# Gliding Motility Lipoprotein GldH and a 63-Residue Minibinder

The target is the bacterial gliding motility lipoprotein GldH.

Target sequence: MKRLIRYILLVNLITINFGCSPEKGYTFYKSVSNEGLGFNPLIFKVPEGIVNSSKKNIFLRLRNNNEYPYSNIFLLASLRSGEDKIYDDTLEYAMASADGTWLGSGFNEIKESKLWWKGGVILPNEKPLIIEVSQAVRNNGEEKGVSKLKGIISVGISIEDQ

Starting binder sequence: MKEELFELIDEHFDEFKAIFKERYDLDGVLFSVGQFKQWISSLDNFEELAEYMLEQFQELLNQ

The predicted pose of the binder on its target:
Amino acid sequence: MKRLIRYILLVNLITINFGCSPEKGYTFYKSVSNEGLGFNPLIFKVPEGIVNSSKKNIFLRLRNNNEYPYSNIFLLASLRSGEDKIYDDTLEYAMASADGTWLGSGFNEIKESKLWWKGGVILPNEKPLIIEVSQAVRNNGEEKGVSKLKGIISVGISIEDQ
Amino acid sequence: MKEELFELIDEHFDEFKAIFKERYDLDGVLFSVGQFKQWISSLDNFEELAEYMLEQFQELLNQ
């Protein structure tokens, strides 16, 4: 009797997971070529189905391997509604601790990082929302950016209910 | 209150980071101390959050 009840509960849980849309979150990654992450922005269209009156947290996401040569990363991130930029930020994140250990998660050579960008925001819903992400990494003391960031495998965004 | 909180955050970032991550369920999320200050000060509930974090920090000190 207890095994049958647990089986029914597990089936209902599986059915709920398959029969309902994923709760509250949107995550999407774009792959980076083997040549590295260049200067051109990666463009993410925000699906209309996730834009509502609830407060959102917006994250940037990275996957890197051991070819990434820096302990930090600088990103440019913008959100626009149609042509209007709502957010336009320069962001710095540590990628490794002082001893060189990657801060991202993973059991293999690819590490995944979830990077805070915006919290507690209500997204406008009158025009298409576009997020653009680009890198702004410079070598120490140089004004020119690094034209190809080796070791970045993919860049993504997450939008989650607060 | 803001200047006092930010001085404490500079001195005790690991503690405040942990308090903040637990409240917002942000385990595994990366941010710098500068991003932390900028983000929390922009929140509508900044004063409520500041009081919460100071209370939690004081509880840690009393352990």

Everything that follows is computed, not measured: a structure prediction model supplies the poses, and its interface score, not an assay, decides how each variant is judged.

## 1. Tyr24→Leu with Leu43→Ala

Here's the takeaway for Tyr24→Leu with Leu43→Ala: predicted binding deteriorates, and the starting design remains the current lead. Both replacements fall in binder loops, and both trim side-chain bulk. Neither the starting design nor this variant has a pose the model trusts, so there are no reliable contacts with which to explain the result.

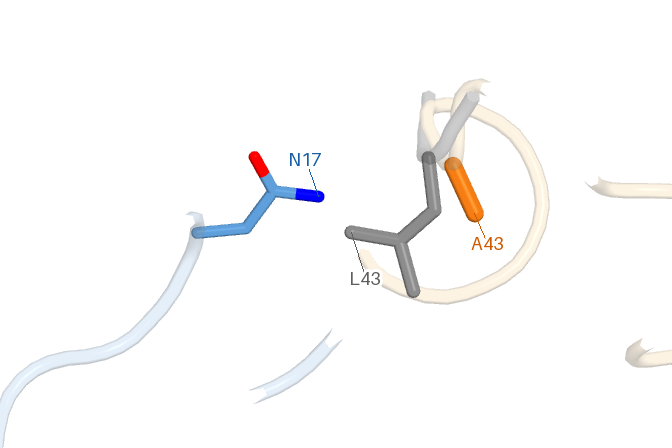
Close-up of binder Leu43→Ala, old side chain gray and new one orange, with target Asn17 in blue. Dashes in these pictures mark polar contacts in a single prediction; some don't hold up in repeat predictions, and the text doesn't count them.

## 2. Leu26→Phe, Ser32→Leu and Leu43→Thr

In our computational screen, the combination of Leu26→Phe, Ser32→Leu and Leu43→Thr is predicted to weaken binding, so the starting design stays in place. All three positions are in loops. Two replacements add nonpolar bulk, while Thr43 is smaller and more polar than Leu43. The pose is still unreliable, and the loss cannot be assigned to any one of them.

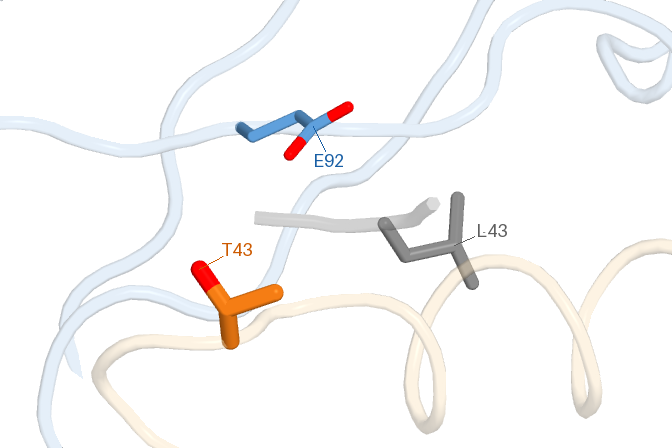
Close-up of binder Leu43→Thr, old side chain gray and new one orange, with target Glu92 in blue.

## 3. Gln35→Lys, Leu43→Ala and Asp44→Lys

Predicted affinity for the target following Gln35→Lys, Leu43→Ala and Asp44→Lys, with the starting design as reference, decreases. The lead does not change. Gln35 lies in the binder's third helix; the other two residues are in the loop after it. The variant gains positive charge at two positions and loses a negative one, but without a dependable pose the effect of that shift remains unknown.

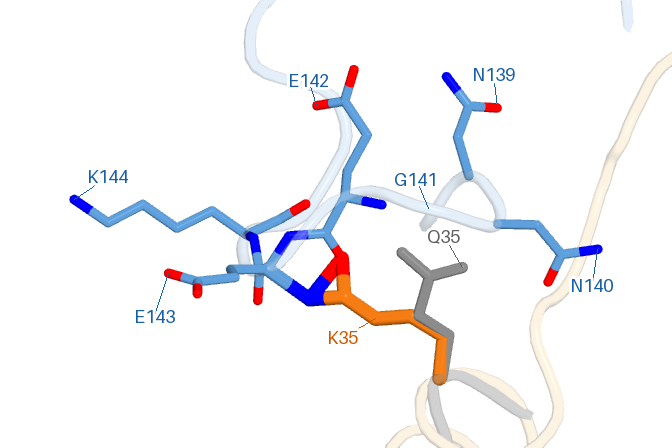
Close-up of binder Gln35→Lys, old side chain gray and new one orange, with target residues Asn139 to Lys144 in blue.

## 4. Phe16→Ser with Leu30→Phe

Judged against the starting design, the Phe16→Ser, Leu30→Phe variant's predicted hold on the target is far firmer, and it becomes the current lead. A confident pose now appears. Loop residue Phe30 packs against target Leu103, Ser113 and Leu115, while its backbone hydrogen-bonds with the backbone of Lys114 and Trp116. Ser16, in helix 2, has no lasting contact with the target. A nonpolar side chain plausibly suits the two leucines, but Leu30 was nonpolar too, and the pair of replacements is not separated here.

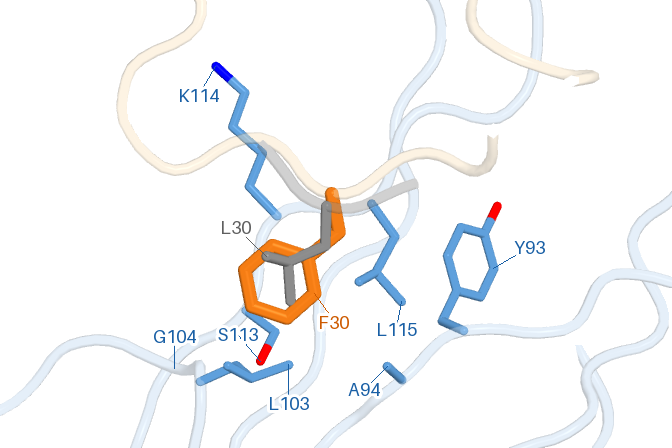
Close-up of binder Leu30→Phe, old side chain gray and new one orange, with target Tyr93, Leu103, Ser113, Lys114 and Leu115 among the residues in blue.

## 5. Phe30→Val with Asp44→Pro

Here's the takeaway for Phe30→Val with Asp44→Pro: predicted binding deteriorates sharply, and the lead is kept. In the lead, Phe30 packs on Leu103, Ser113 and Leu115 of the target, and loop residue Asp44 forms a salt bridge with target Lys55. The variant has no trustworthy pose. Proline carries no charge and cannot replace that salt bridge, which probably contributes to the loss; the smaller Val30 may contribute as well.

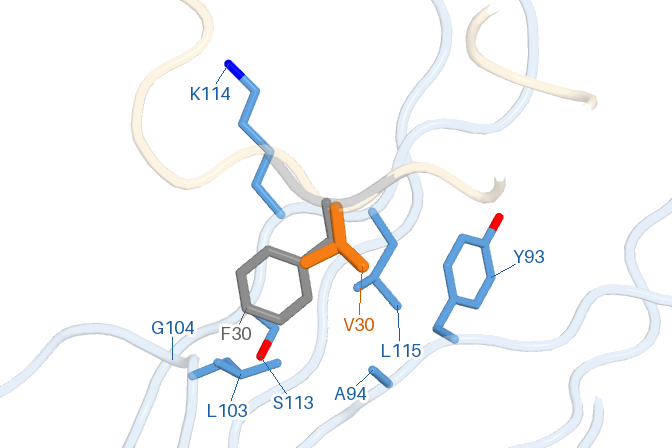
Close-up of binder Phe30→Val, old side chain gray and new one orange, with target Tyr93, Leu103, Ser113, Lys114 and Leu115 among the residues in blue.

## 6. Gln35→Ala

In our computational screen, Gln35→Ala is predicted to weaken binding greatly, leaving the lead as it was. From helix 3, the Gln35 side chain hydrogen-bonds to target Tyr93 and to the backbone of Trp116, and also packs on Trp116. Alanine has no polar group to make those bonds and offers less surface for packing. That likely explains why confidence in the pose disappears, and here a single replacement is responsible.

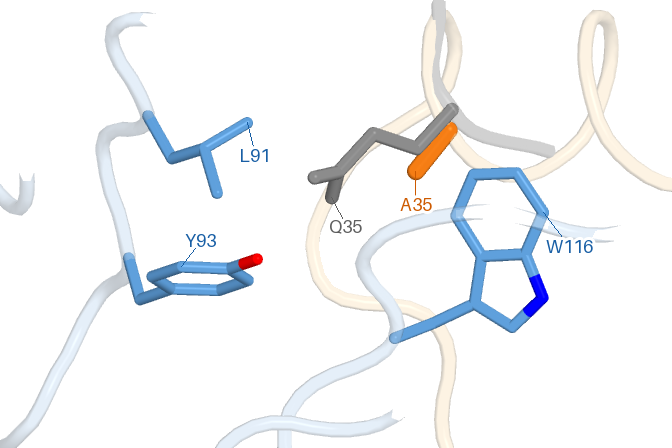
Close-up of binder Gln35→Ala, old side chain gray and new one orange, with target Leu91, Tyr93 and Trp116 in blue.

## 7. Gly28→Ala, Phe31→Met and Gln35→Lys

Predicted affinity following Gly28→Ala, Phe31→Met and Gln35→Lys, with the current lead as reference, decreases greatly, and the variant is set aside. Loop residues Gly28 and Phe31 make only marginal contact with target Lys114 and Trp116, respectively. Gln35 has the fuller role, bonding to Tyr93 and Trp116. Exchanging its neutral amide for a charged lysine is a plausible cause of the lost pose, though the other two changes cannot be excluded.

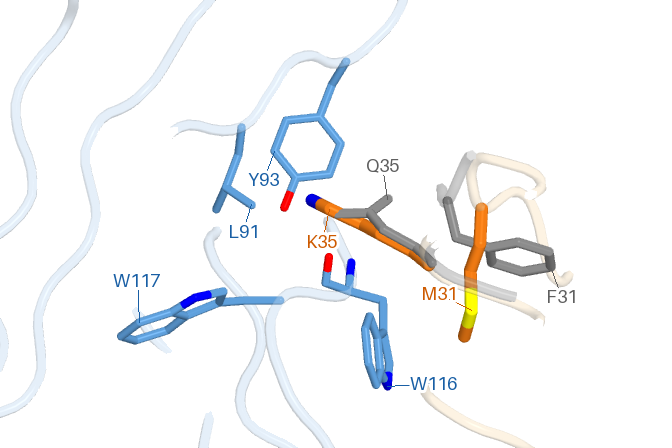
Close-up of binder Gln35→Lys and Phe31→Met, old side chains gray and new ones orange, with target Leu91, Tyr93, Trp116 and Trp117 in blue.

## 8. Ser42→Ala

Judged against the current lead, the Ser42→Ala variant's predicted hold on the target is much looser, so Ser42 stays. Near the end of helix 3, Ser42 packs on target Gly119 and hydrogen-bonds to Gln162. Ala42 keeps no stable contact, and the binder is modelled in a different pose. Alanine lacks the hydroxyl needed for the hydrogen bond, which probably matters in a spot this small.

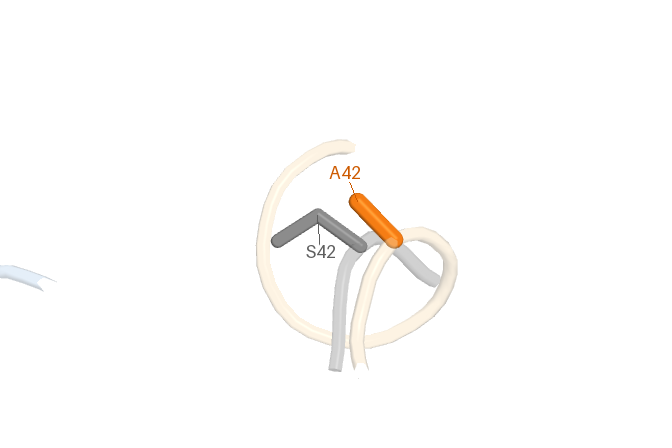
Close-up of binder Ser42→Ala, old side chain gray and new one orange, with no target residue near enough to be drawn.

## 9. Phe31→Asn with Gln35→Arg

Here's the takeaway for Phe31→Asn with Gln35→Arg: predicted binding deteriorates severely, and the lead is unchanged. Phe31 only grazes target Trp116, whereas Gln35 both packs there and hydrogen-bonds to Tyr93 and the Trp116 backbone. No reliable pose survives. Arginine is longer than glutamine and charged, so it may fit this site poorly, but Asn31 also removes an aromatic ring and may share the blame.

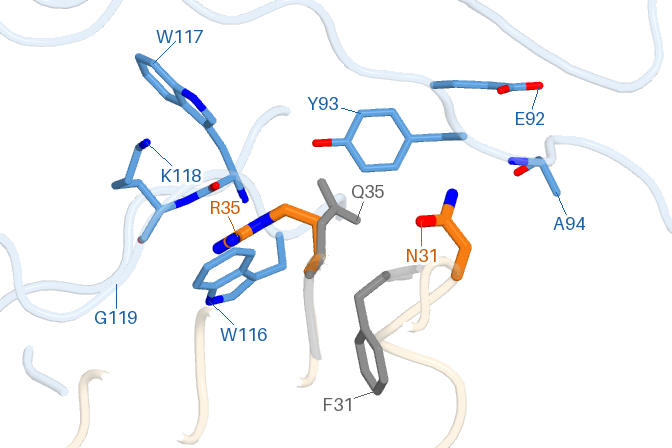
Close-up of binder Gln35→Arg and Phe31→Asn, old side chains gray and new ones orange, with target Tyr93 and Trp116 among the residues in blue.

## 10. Trp39→Phe with Leu43→Tyr

In our computational screen, Trp39→Phe with Leu43→Tyr is predicted to weaken binding, and neither replacement is carried forward. Trp39, in helix 3, packs on target Trp116; Phe39 still does, and also touches Asn57. Residue 43 packs on Gln162 before and after. Elsewhere, Gln35 loses its hydrogen bond to Tyr93. That loss and the smaller ring at position 39 are possible causes, but the pair is not separated.

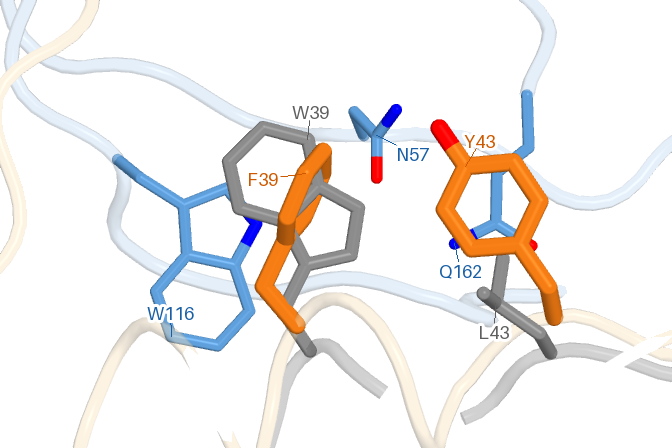
Close-up of binder Trp39→Phe and Leu43→Tyr, old side chains gray and new ones orange, with target Asn57, Trp116 and Gln162 in blue.

## 11. Phe30→Tyr with Gln35→His

Predicted affinity following Phe30→Tyr with Gln35→His, with the current lead as reference, decreases greatly, and the lead stands. Tyr30 adds a hydroxyl where Phe30 packs on Leu103, Ser113 and Leu115. His35 replaces the amide that bonds to Tyr93 and the Trp116 backbone. The pose is no longer dependable. Either change could disturb the fit: one puts a polar group in a largely nonpolar site, the other removes a well-used amide.

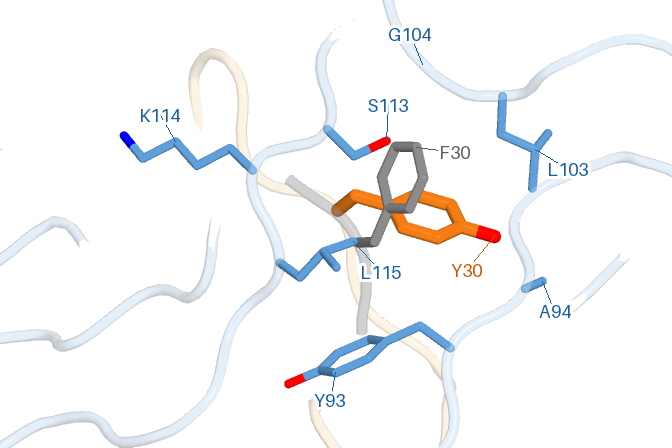
Close-up of binder Phe30→Tyr, old side chain gray and new one orange, with target Tyr93, Leu103, Ser113, Lys114 and Leu115 among the residues in blue.

## 12. Phe30→Ile

Judged against the current lead, the Phe30→Ile variant's predicted hold on the target is firmer, and Ile30 is carried forward. Ile30 packs on target Tyr93 and Leu115, no longer on Leu103 or Ser113, and its backbone keeps the hydrogen bonds with Lys114 and Trp116. The site evidently accepts a nonpolar side chain without an aromatic ring, though the contacts alone do not show why isoleucine does better.

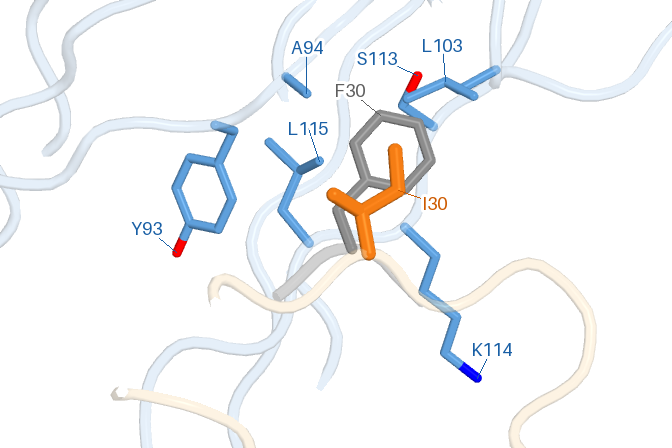
Close-up of binder Phe30→Ile, old side chain gray and new one orange, with target Tyr93, Leu103, Ser113, Lys114 and Leu115 among the residues in blue.

## 13. Leu43→Tyr

Here's the takeaway for Leu43→Tyr: predicted binding improves, and Tyr43 joins the lead. Residue 43 packs on target Gln162 in both versions; tyrosine plausibly offers it a broader surface. Around it, Val29 gains packing on Trp116 and Ile30 on Ser113, while Phe31 loses its contact with Trp116 and Gln35 loses its hydrogen bonds to Tyr93 and the Trp116 backbone. The net gain therefore comes with real losses.

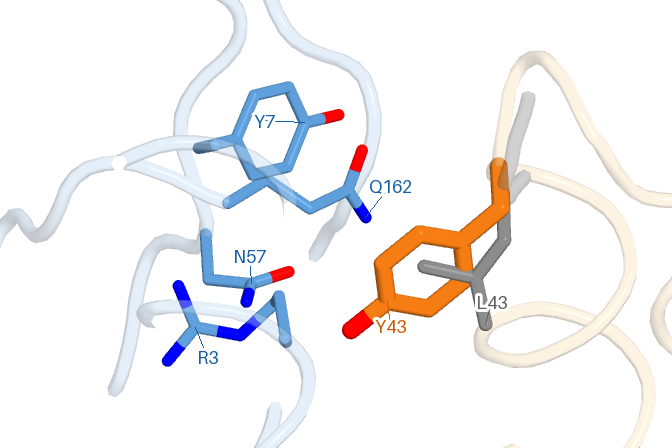
Close-up of binder Leu43→Tyr, old side chain gray and new one orange, with target Arg3, Tyr7, Asn57 and Gln162 in blue.

## 14. Leu26→Asn

In our computational screen, Leu26→Asn is predicted to weaken binding greatly, and Leu26 is retained. This loop residue has no lasting contact with the target in the lead, yet the variant has no trustworthy pose. Asparagine is polar where leucine is nonpolar, so an effect within the binder itself is possible, but the contacts do not explain the result.

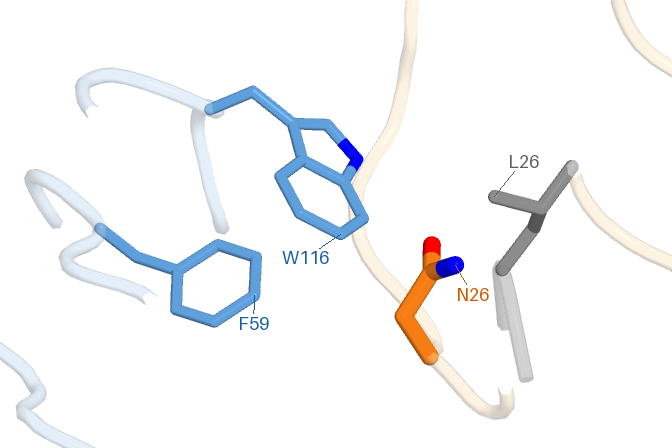
Close-up of binder Leu26→Asn, old side chain gray and new one orange, with target Phe59 and Trp116 in blue.

## 15. Gln38→Glu

Predicted affinity following Gln38→Glu, with the current lead as reference, is maintained, and Gln38 stays. In helix 3, residue 38 packs on target Trp116 either way. The negative charge of Glu38 adds a salt bridge with target Lys118, and Gln35 regains its bond to the Trp116 backbone, but Ile30 loses its packing on Ser113. These gains and losses may roughly cancel.

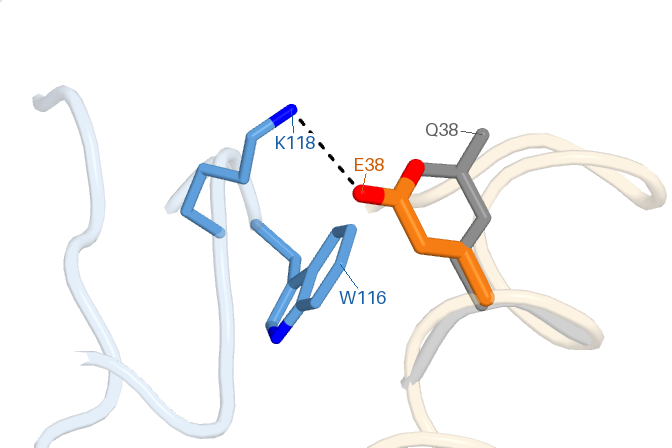
Close-up of binder Gln38→Glu, old side chain gray and new one orange, with target Trp116 and Lys118 in blue.

## 16. Leu26→Asn, Asp27→Glu and Ser41→Glu

Judged against the current lead, the Leu26→Asn, Asp27→Glu, Ser41→Glu variant's predicted hold on the target is firmer, and all three replacements are carried forward. None of these residues, two in a loop and one in helix 3, has a stable target contact before or after. Asn26 alone fares far worse in variant 14, so its effect depends on its companions. The contacts do not reveal how.

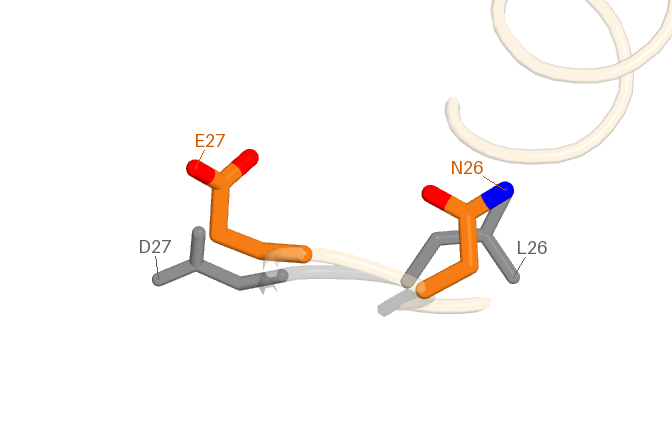
Close-up of binder Asp27→Glu and Leu26→Asn, old side chains gray and new ones orange, with no target residue near enough to be drawn.

## 17. Leu54→Ile

Here's the takeaway for Leu54→Ile: predicted binding holds steady, and the lead keeps Leu54. The residue sits in helix 4, without a lasting target contact in either version. Leucine and isoleucine are equally nonpolar isomers, so a negligible change away from the interface is unsurprising.

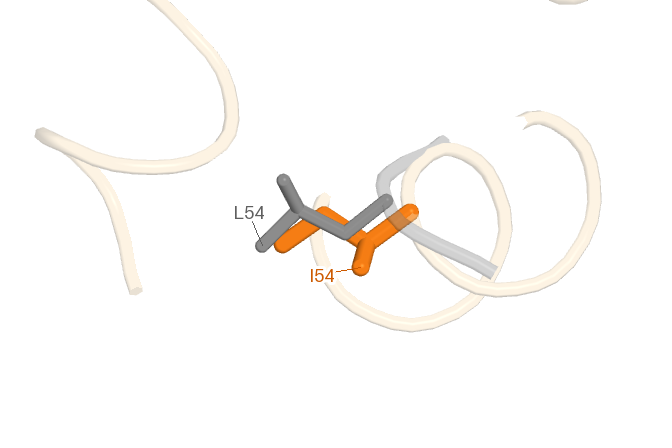
Close-up of binder Leu54→Ile, old side chain gray and new one orange, with no target residue near enough to be drawn.

## The resulting design

The overall best is the variant 16 design, which carries Phe16→Ser, Leu26→Asn, Asp27→Glu, Leu30→Ile, Ser41→Glu and Leu43→Tyr. It is predicted to bind far better than the starting design, with a confident pose.

Final binder sequence: MKEELFELIDEHFDESKAIFKERYDNEGVIFSVGQFKQWIESYDNFEELAEYMLEQFQELLNQ

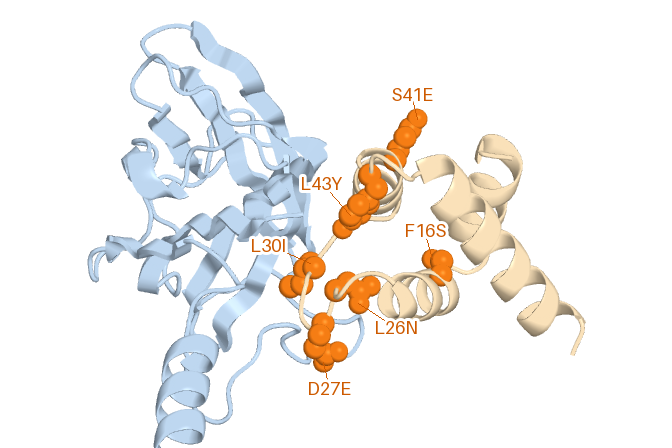
The whole final complex, target pale blue and binder pale orange, with side chains that differ from the start shown as orange spheres.

## What this target wants from a binder

The predictions favor a nonpolar loop residue at position 30, set against target Tyr93 and Leu115, with its backbone bonded to Lys114 and Trp116. Isoleucine does better than phenylalanine there; valine and tyrosine appear only in losing combinations, so their own effects remain open. Nearby, Val29 packs on Phe59, Lys114 and Trp116.

On helix 3, Trp116 is the main partner. Gln35 is best kept: alanine alone is predicted to be very costly, and lysine, arginine and histidine all fall in losing combinations. Its hydrogen bonds are not indispensable, since the final design retains only its packing on Tyr93 and Trp116. Trp39 packs on Trp116 and hydrogen-bonds to Asn57; phenylalanine there is doubtful. Position 38 tolerates either glutamine or glutamate.

At the far end, the small hydroxyl of Ser42 serves Gly119 and Gln162, and losing it is predicted to be very costly. Tyr43 suits Gln162, and an acidic Asp44 pairs with Lys55; proline at 44 is suspect, though tested only alongside Val30. Away from the contacts, caution still pays: Asn26 is predicted to be harmful alone, yet acceptable beside Glu27 and Glu41.